Designing a minibinder against the replicative DNA helicase of Leptospira interrogans

The site on this helicase poses a mixed chemical problem. Aromatic and aliphatic side chains lie on a mostly helical surface among acidic and basic groups, so a binder has to cover greasy patches without stranding the polar atoms beside them.

Target sequence: MQSDSLYEPESEKAFLGFLLLKGADNLIDIPVAPEDFYVDLHRRVYRAIGDLVDKRITIDPVSVLNFLKENSLLKDEEKEFNYIYSLYRDTVVTQPLAYYAVRIKRFSERRMYSKILQESLELIRKEPGDNESVFNTVEKILPKFPET

Starting binder, 70 residues: GERYVELANGRELPVEQLVGLVFLQGLVSSDPEARRIARELRAAKERGDEDAIVELLKRYDALMRERAAQ

Here is the predicted structure of the unmutated complex.
Amino acid sequence: MQSDSLYEPESEKAFLGFLLLKGADNLIDIPVAPEDFYVDLHRRVYRAIGDLVDKRITIDPVSVLNFLKENSLLKDEEKEFNYIYSLYRDTVVTQPLAYYAVRIKRFSERRMYSKILQESLELIRKEPGDNESVFNTVEKILPKFPET
Amino acid sequence: GERYVELANGRELPVEQLVGLVFLQGLVSSDPEARRIARELRAAKERGDEDAIVELLKRYDALMRERAAQ
Repeated sequence: MQSDSLYEPESEKAFLGFLLLKGADNLIDIPVAPEDFYVDLHRRVYRAIGDLVDKRITIDPVSVLNFLKENSLLKDEEKEFNYIYSLYRDTVVTQPLAYYAVRIKRFSERRMYSKILQESLELIRKEPGDNESVFNTVEKILPKFPET
Repeated sequence: GERYVELANGRELPVEQLVGLVFLQGLVSSDPEARRIARELRAAKERGDEDAIVELLKRYDALMRERAAQ
């Protein structure tokens, strides 16, 4: 797996594997949303887990896969079933859930920073107005940086 | 209690979870051997053949590792 300062798929896999192996009892205080995941399938899995928890259904790989299949949330059923099976089979839990959550959130915030900076650069290059107009537009974007 | 099976990587996992996973994968798999194992597993479960269930789960895991290496 390629290492990148904007995402860490291994932390996402460990987080989801933890939930598949041990259930979702401790999610209440975990500040991770589906949008914080970089990998698209991981987002769909975590959203499915959230929906199942809301319905008070036990979290395990079978319940998650049934939910995804029944709601047509799999883009490639065979490949994505095999992927989730491998998460359940291969995940080694060596840290608390919160450890992986912190890392997922860290990279999610880095992606937000990167997006804001890229948008600011594009506005500077593309905005047709005078400098005052461009500066005002960029200022509206910059104050949205995450506090932590 | 729950029955566990030891897979080739040393991981022990609940038999019932793995049975459910194999059944689900059998519904979506394009691999004829995977589908055959799922059918055999359903038959073994219906007849209560616990030794066959364990053997089929190990066979399925070996198949999935073999396919991933290709």

The binder's first helix lies across target Val62, Phe81, Tyr85 and Tyr88. Two strands and their connecting loop meet target residues 88 to 91, while the third helix reaches target Tyr85 and Arg89. All structures and binding effects here are computational predictions, not experimental measurements. Mutations are always in the binder, and each variant is compared with the baseline, the best design so far.

Asn9Lys gives a large predicted loss of affinity. The loop asparagine hydrogen-bonds to target Asp90, whereas the lysine variant has no reliable docked structure. Lysine might seem a natural partner for aspartate, but it may be too long here, or too near target Arg89.

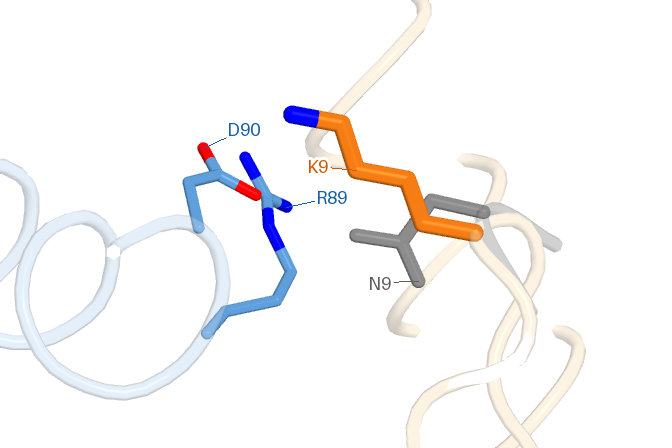
Asn9Lys beside target Arg89 and Asp90, with the old side chain gray, the new one orange and target residues blue. Dashes in these pictures mark polar contacts in a single prediction; only those that persist from model to model count as bonds in the text.

The Arg11Lys variant's predicted binding matches the baseline. Lysine keeps arginine's hydrogen bonds to the backbone of target Tyr88, Arg89 and Thr91, and adds packing against target Leu21 and Arg89. Either positive group apparently suits these backbone carbonyls. The starting design remains the baseline.

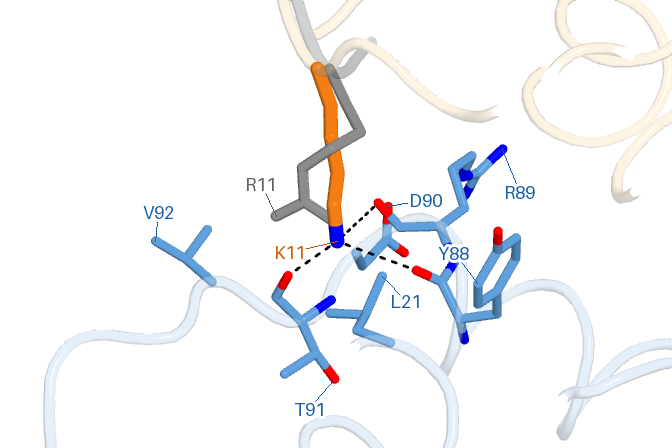
Arg11Lys with target Leu21, Tyr88, Arg89, Asp90 and Thr91.

The binder bearing Gly20His and Leu21Phe is predicted to stick far worse. Histidine leans on target Val62, which glycine only grazes. Phenylalanine keeps leucine's contact with target Tyr85 but trades target Pro61, Val62 and Tyr88 for Leu65 and Phe81. The ring may fit leucine's hollow poorly, though either mutation could be responsible.

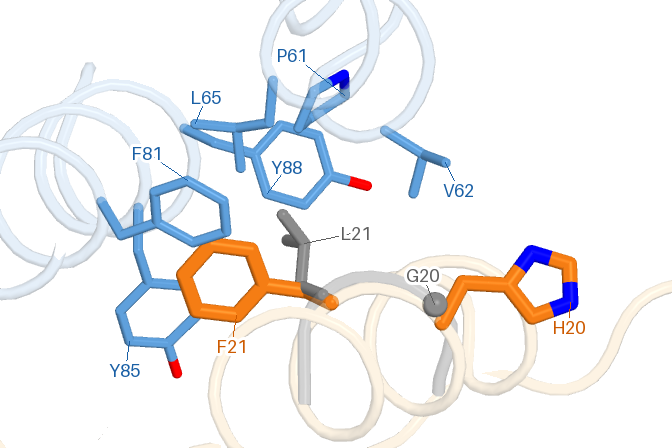
Gly20His and Leu21Phe among target Pro61, Val62, Leu65, Phe81, Tyr85 and Tyr88.

Modeling suggests that, with Asn9Trp and Gln25Lys, the binder loses much of its affinity. In the baseline, the asparagine bonds to target Asp90, while the glutamine rests on target Phe81 and Tyr85 and bonds to Asn82. Replacing both amides leaves no dependable pose, so their separate effects are unknown.

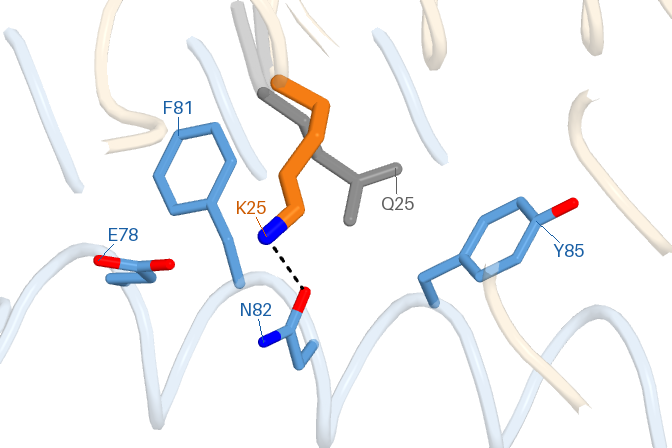
Gln25Lys near target Glu78, Phe81, Asn82 and Tyr85.

Leu18Val brings a predicted drop in affinity. Both side chains only brush target Tyr85 and Tyr88, but hydrogen bonds disappear elsewhere, from binder Ser29 to target Glu78 and from binder Asp61 to target Tyr85. The effect may be indirect, since beta-branched valine suits a helix less well than leucine.

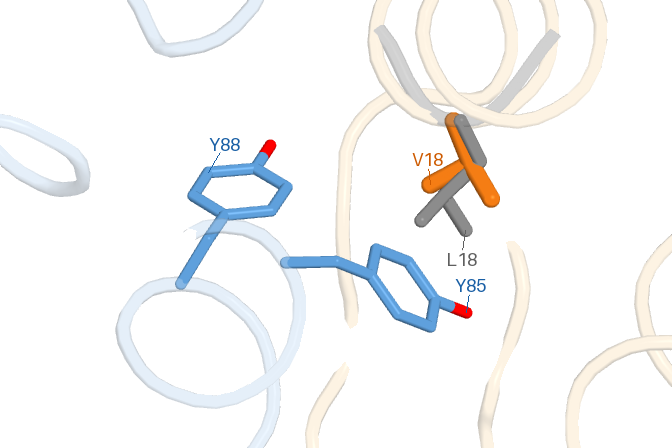
Leu18Val next to target Tyr85 and Tyr88.

The Leu18Phe variant's computed binding falls far below the baseline. The ring does pack against target Tyr85, but binder Gln17 switches its hydrogen bond from target Asp60 to Tyr88, and binder Ser29 again releases target Glu78. With both smaller and larger replacements faring worse, leucine plausibly helps hold the helix in position.

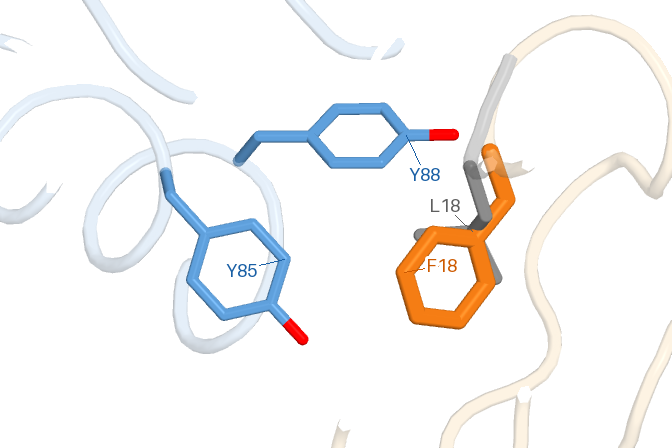
Leu18Phe next to target Tyr85 and Tyr88.

The binder carrying Leu21Ala and Asp61Glu is expected to hold on far less well. The leucine normally nestles among target Pro61, Val62, Tyr85 and Tyr88, and the aspartate pairs with target Tyr85 and Arg89. The variant cannot be placed with confidence. Emptying a hydrophobic hollow is a likely cost, but lengthening the acid could also matter.

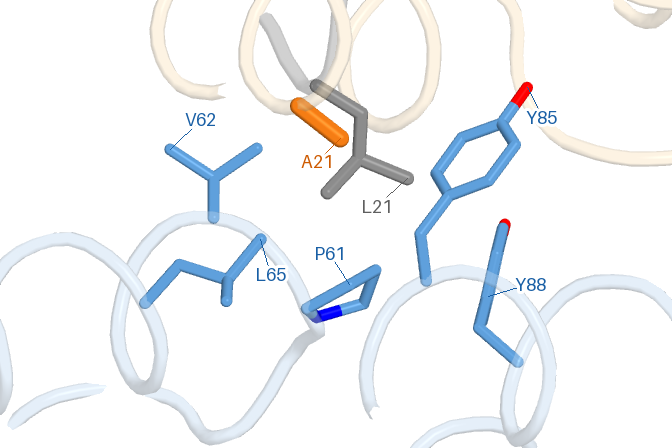
Leu21Ala among target Pro61, Val62, Leu65, Tyr85 and Tyr88.

With Arg11Glu and Met64Phe, modeling points to a large loss of affinity. Glutamate cannot donate arginine's hydrogen bonds to the target backbone and hardly reaches target Arg89. Phenylalanine extends methionine's packing on target Tyr85 to Asn82 and Ser86. An acid facing carbonyl oxygens is the natural suspect, although it is not tested alone.

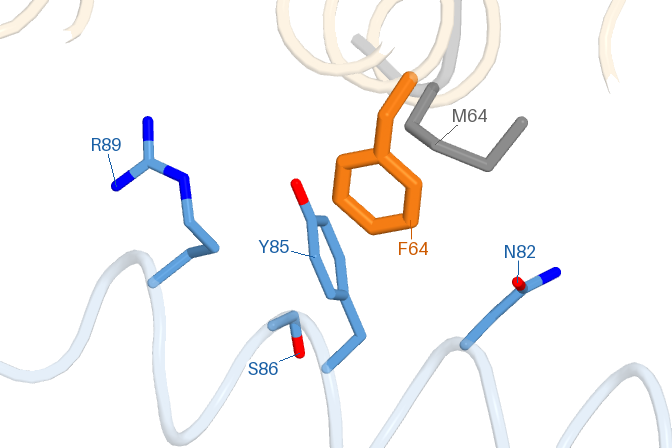
Met64Phe with target Asn82, Tyr85, Ser86 and Arg89.

Leu13Gln with Val28Leu yields a steep predicted loss. The original leucine lies against target Tyr88, and the valine against target Glu77 and Phe81. No trustworthy pose emerges for the variant. Making a hydrophobic strand contact polar could be the cause, but the structures cannot settle it.

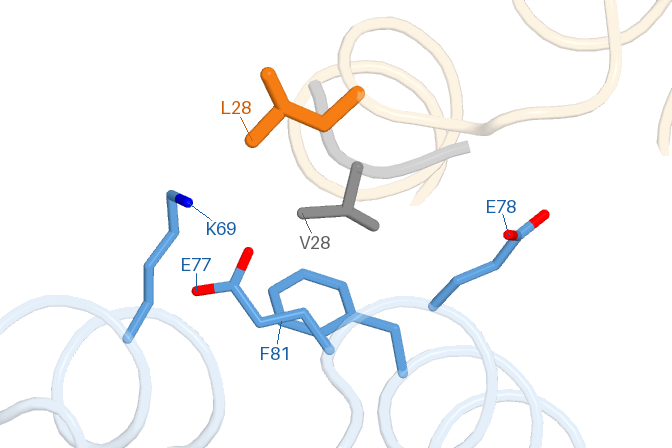
Val28Leu, laid onto the earlier design's pose, near target Lys69, Glu77, Glu78 and Phe81.

The Gly20Phe and Gln25Trp variant underperforms the baseline in predicted binding. Phenylalanine settles against target Val62, while binder Leu24 shifts from that residue to target Leu65. Tryptophan retains glutamine's packing on target Phe81 but loses the Tyr85 contact and the Asn82 hydrogen bond. The added bulk seems to displace contacts as much as create them.

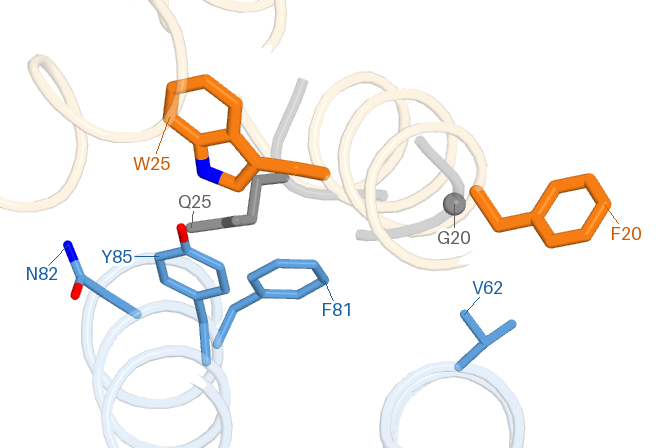
Gly20Phe and Gln25Trp with target Val62, Phe81, Asn82 and Tyr85.

The binder bearing Gln17Asn and Leu27Glu is predicted to stick better. The shorter amide leaves target Asp60, hydrogen-bonds to target Tyr88 and packs against it and Pro61. Glutamate forms a salt bridge with target Lys69, where leucine has no lasting contact. Either change could supply the gain, and both enter the new baseline.

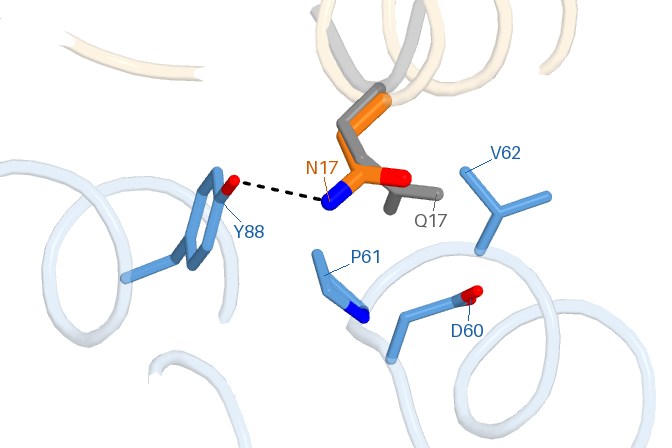
Gln17Asn with target Asp60, Pro61, Val62 and Tyr88.

Modeling suggests that Asp61Gly costs the binder affinity. Aspartate's hydrogen bond to target Tyr85 and salt bridge to target Arg89 vanish, and binder Leu21 loses a contact it now has with target Phe81. The carboxylate appears useful, though glycine may also loosen the third helix.

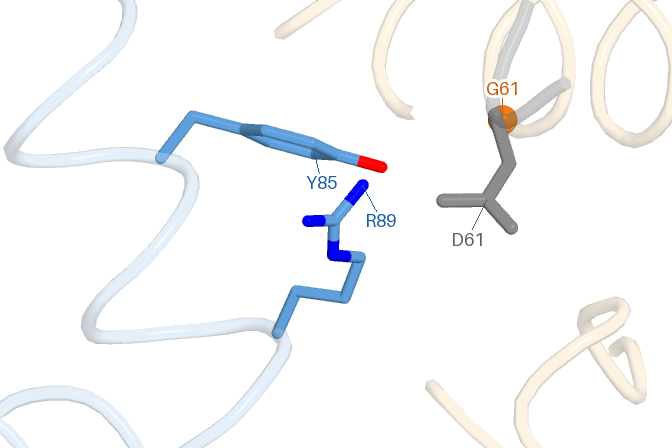
Asp61Gly beside target Tyr85 and Arg89.

Leu21His with Leu24Ile produces a large predicted loss. Histidine hydrogen-bonds to target Tyr88 and the backbone of target Phe81, but abandons target Pro61 and Val62, and binder Asn17 lets go of target Tyr88. Isoleucine keeps leucine's contacts with target Val62, Asn66 and Phe81, adding Leu65. New hydrogen bonds probably do not repay burying a polar ring, though isoleucine may share the blame.

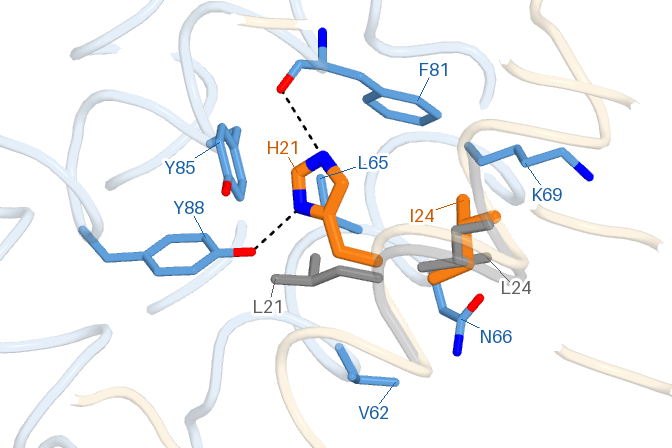
Leu21His and Leu24Ile among target Val62, Leu65, Asn66, Lys69, Phe81, Tyr85 and Tyr88.

The Val28Trp variant's predicted binding outperforms the baseline. Valine touches target Lys69, Glu77 and Phe81, whereas the indole gives up Glu77 and reaches target Leu65 and Leu74. This broader hydrophobic contact apparently outweighs losing binder Glu27's salt bridge to target Lys69 and binder Ser30's hydrogen bonds to target Glu78. Trp28 joins the baseline.

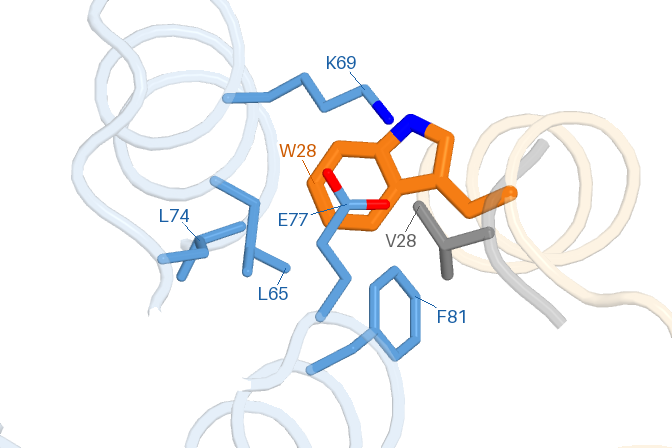
Val28Trp with target Leu65, Lys69, Leu74, Glu77 and Phe81.

The binder with Leu13Phe and Arg67Phe is expected to stick about as well as the baseline. Phe13 extends leucine's packing on target Tyr88 to target Leu21 and Arg89, while Phe67 exchanges a salt bridge with target Glu78 for packing on target Asn82. Binder Asn9 loses its bond to target Asp90, and binder Arg11 its bond to target Tyr88. Gains and losses seem to cancel, and neither mutation is kept.

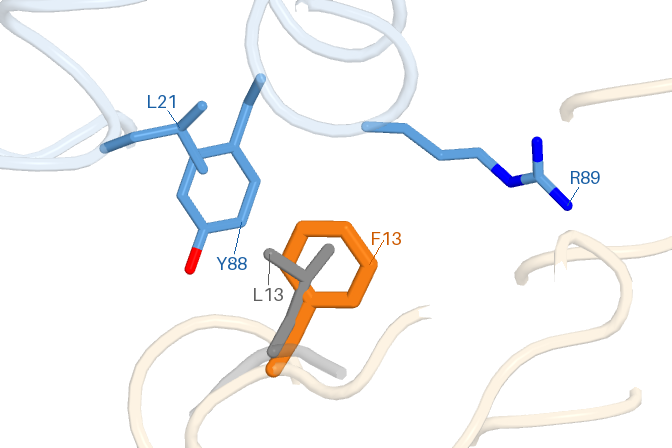
Leu13Phe beside target Leu21, Tyr88 and Arg89.

With Arg11Lys and Tyr60Phe, modeling indicates a gain in affinity. Lysine again preserves the backbone hydrogen bonds and touches target Leu21. Without tyrosine's hydroxyl, the ring at binder position 60 packs on target Phe81 as well as Tyr85, and binder Arg67 gains contact with target Asn82. The earlier neutral result for Arg11Lys hints that the more hydrophobic ring helps, but that was on a different baseline. Both mutations are kept.

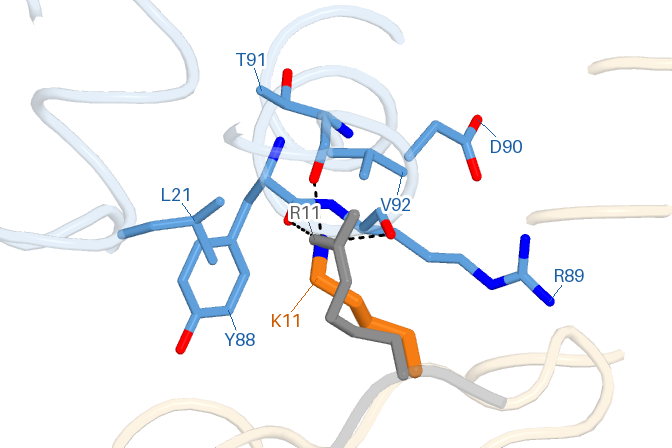
Arg11Lys with target Leu21, Tyr88, Arg89, Asp90 and Thr91.

The best design overall combines Arg11Lys, Gln17Asn, Leu27Glu, Val28Trp and Tyr60Phe. It has a confidently modeled interface and is predicted to bind far better than the start.

Final binder: GERYVELANGKELPVENLVGLVFLQGEWSSDPEARRIARELRAAKERGDEDAIVELLKRFDALMRERAAQ

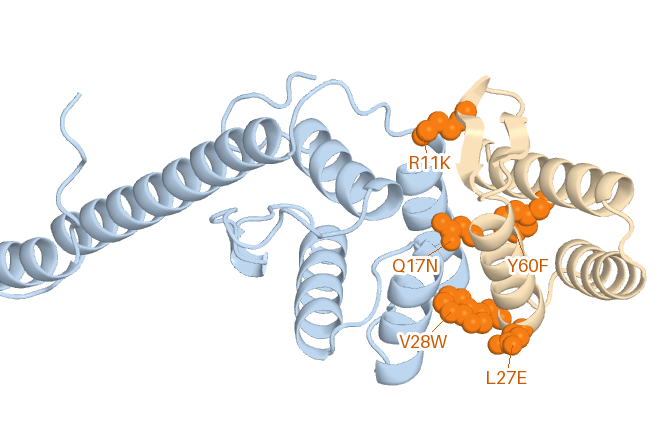
The final complex, with the target pale blue, the binder pale orange and side chains that differ from the start as orange spheres.

For this target, the predictions favor a closely fitted hydrophobic center. Binder Leu21 and Leu24 cover the surface around target Val62 and Phe81, with binder Phe60 and Met64 against target Phe81 and Tyr85 and binder Leu13 on target Tyr88. The clearest room for a large aromatic is at binder position 28, facing target Leu65 and Leu74.

Around that center, they favor well-placed polar groups: asparagine at binder position 9 for target Asp90, lysine or arginine at 11 for the target backbone, and aspartate at 61 for target Tyr85 and Arg89. Binder Asn17 and Glu27 are favored as a pair, although only Asn17 keeps its target contact in the final model.

They argue against lysine at binder position 9, valine or phenylalanine at 18, and glycine at 61. On the weaker evidence of paired mutations, they also discourage an acid at 11, rings at 20, and replacing binder Leu21 or Gln25. An added contact is worth having only if the surrounding fit can absorb it.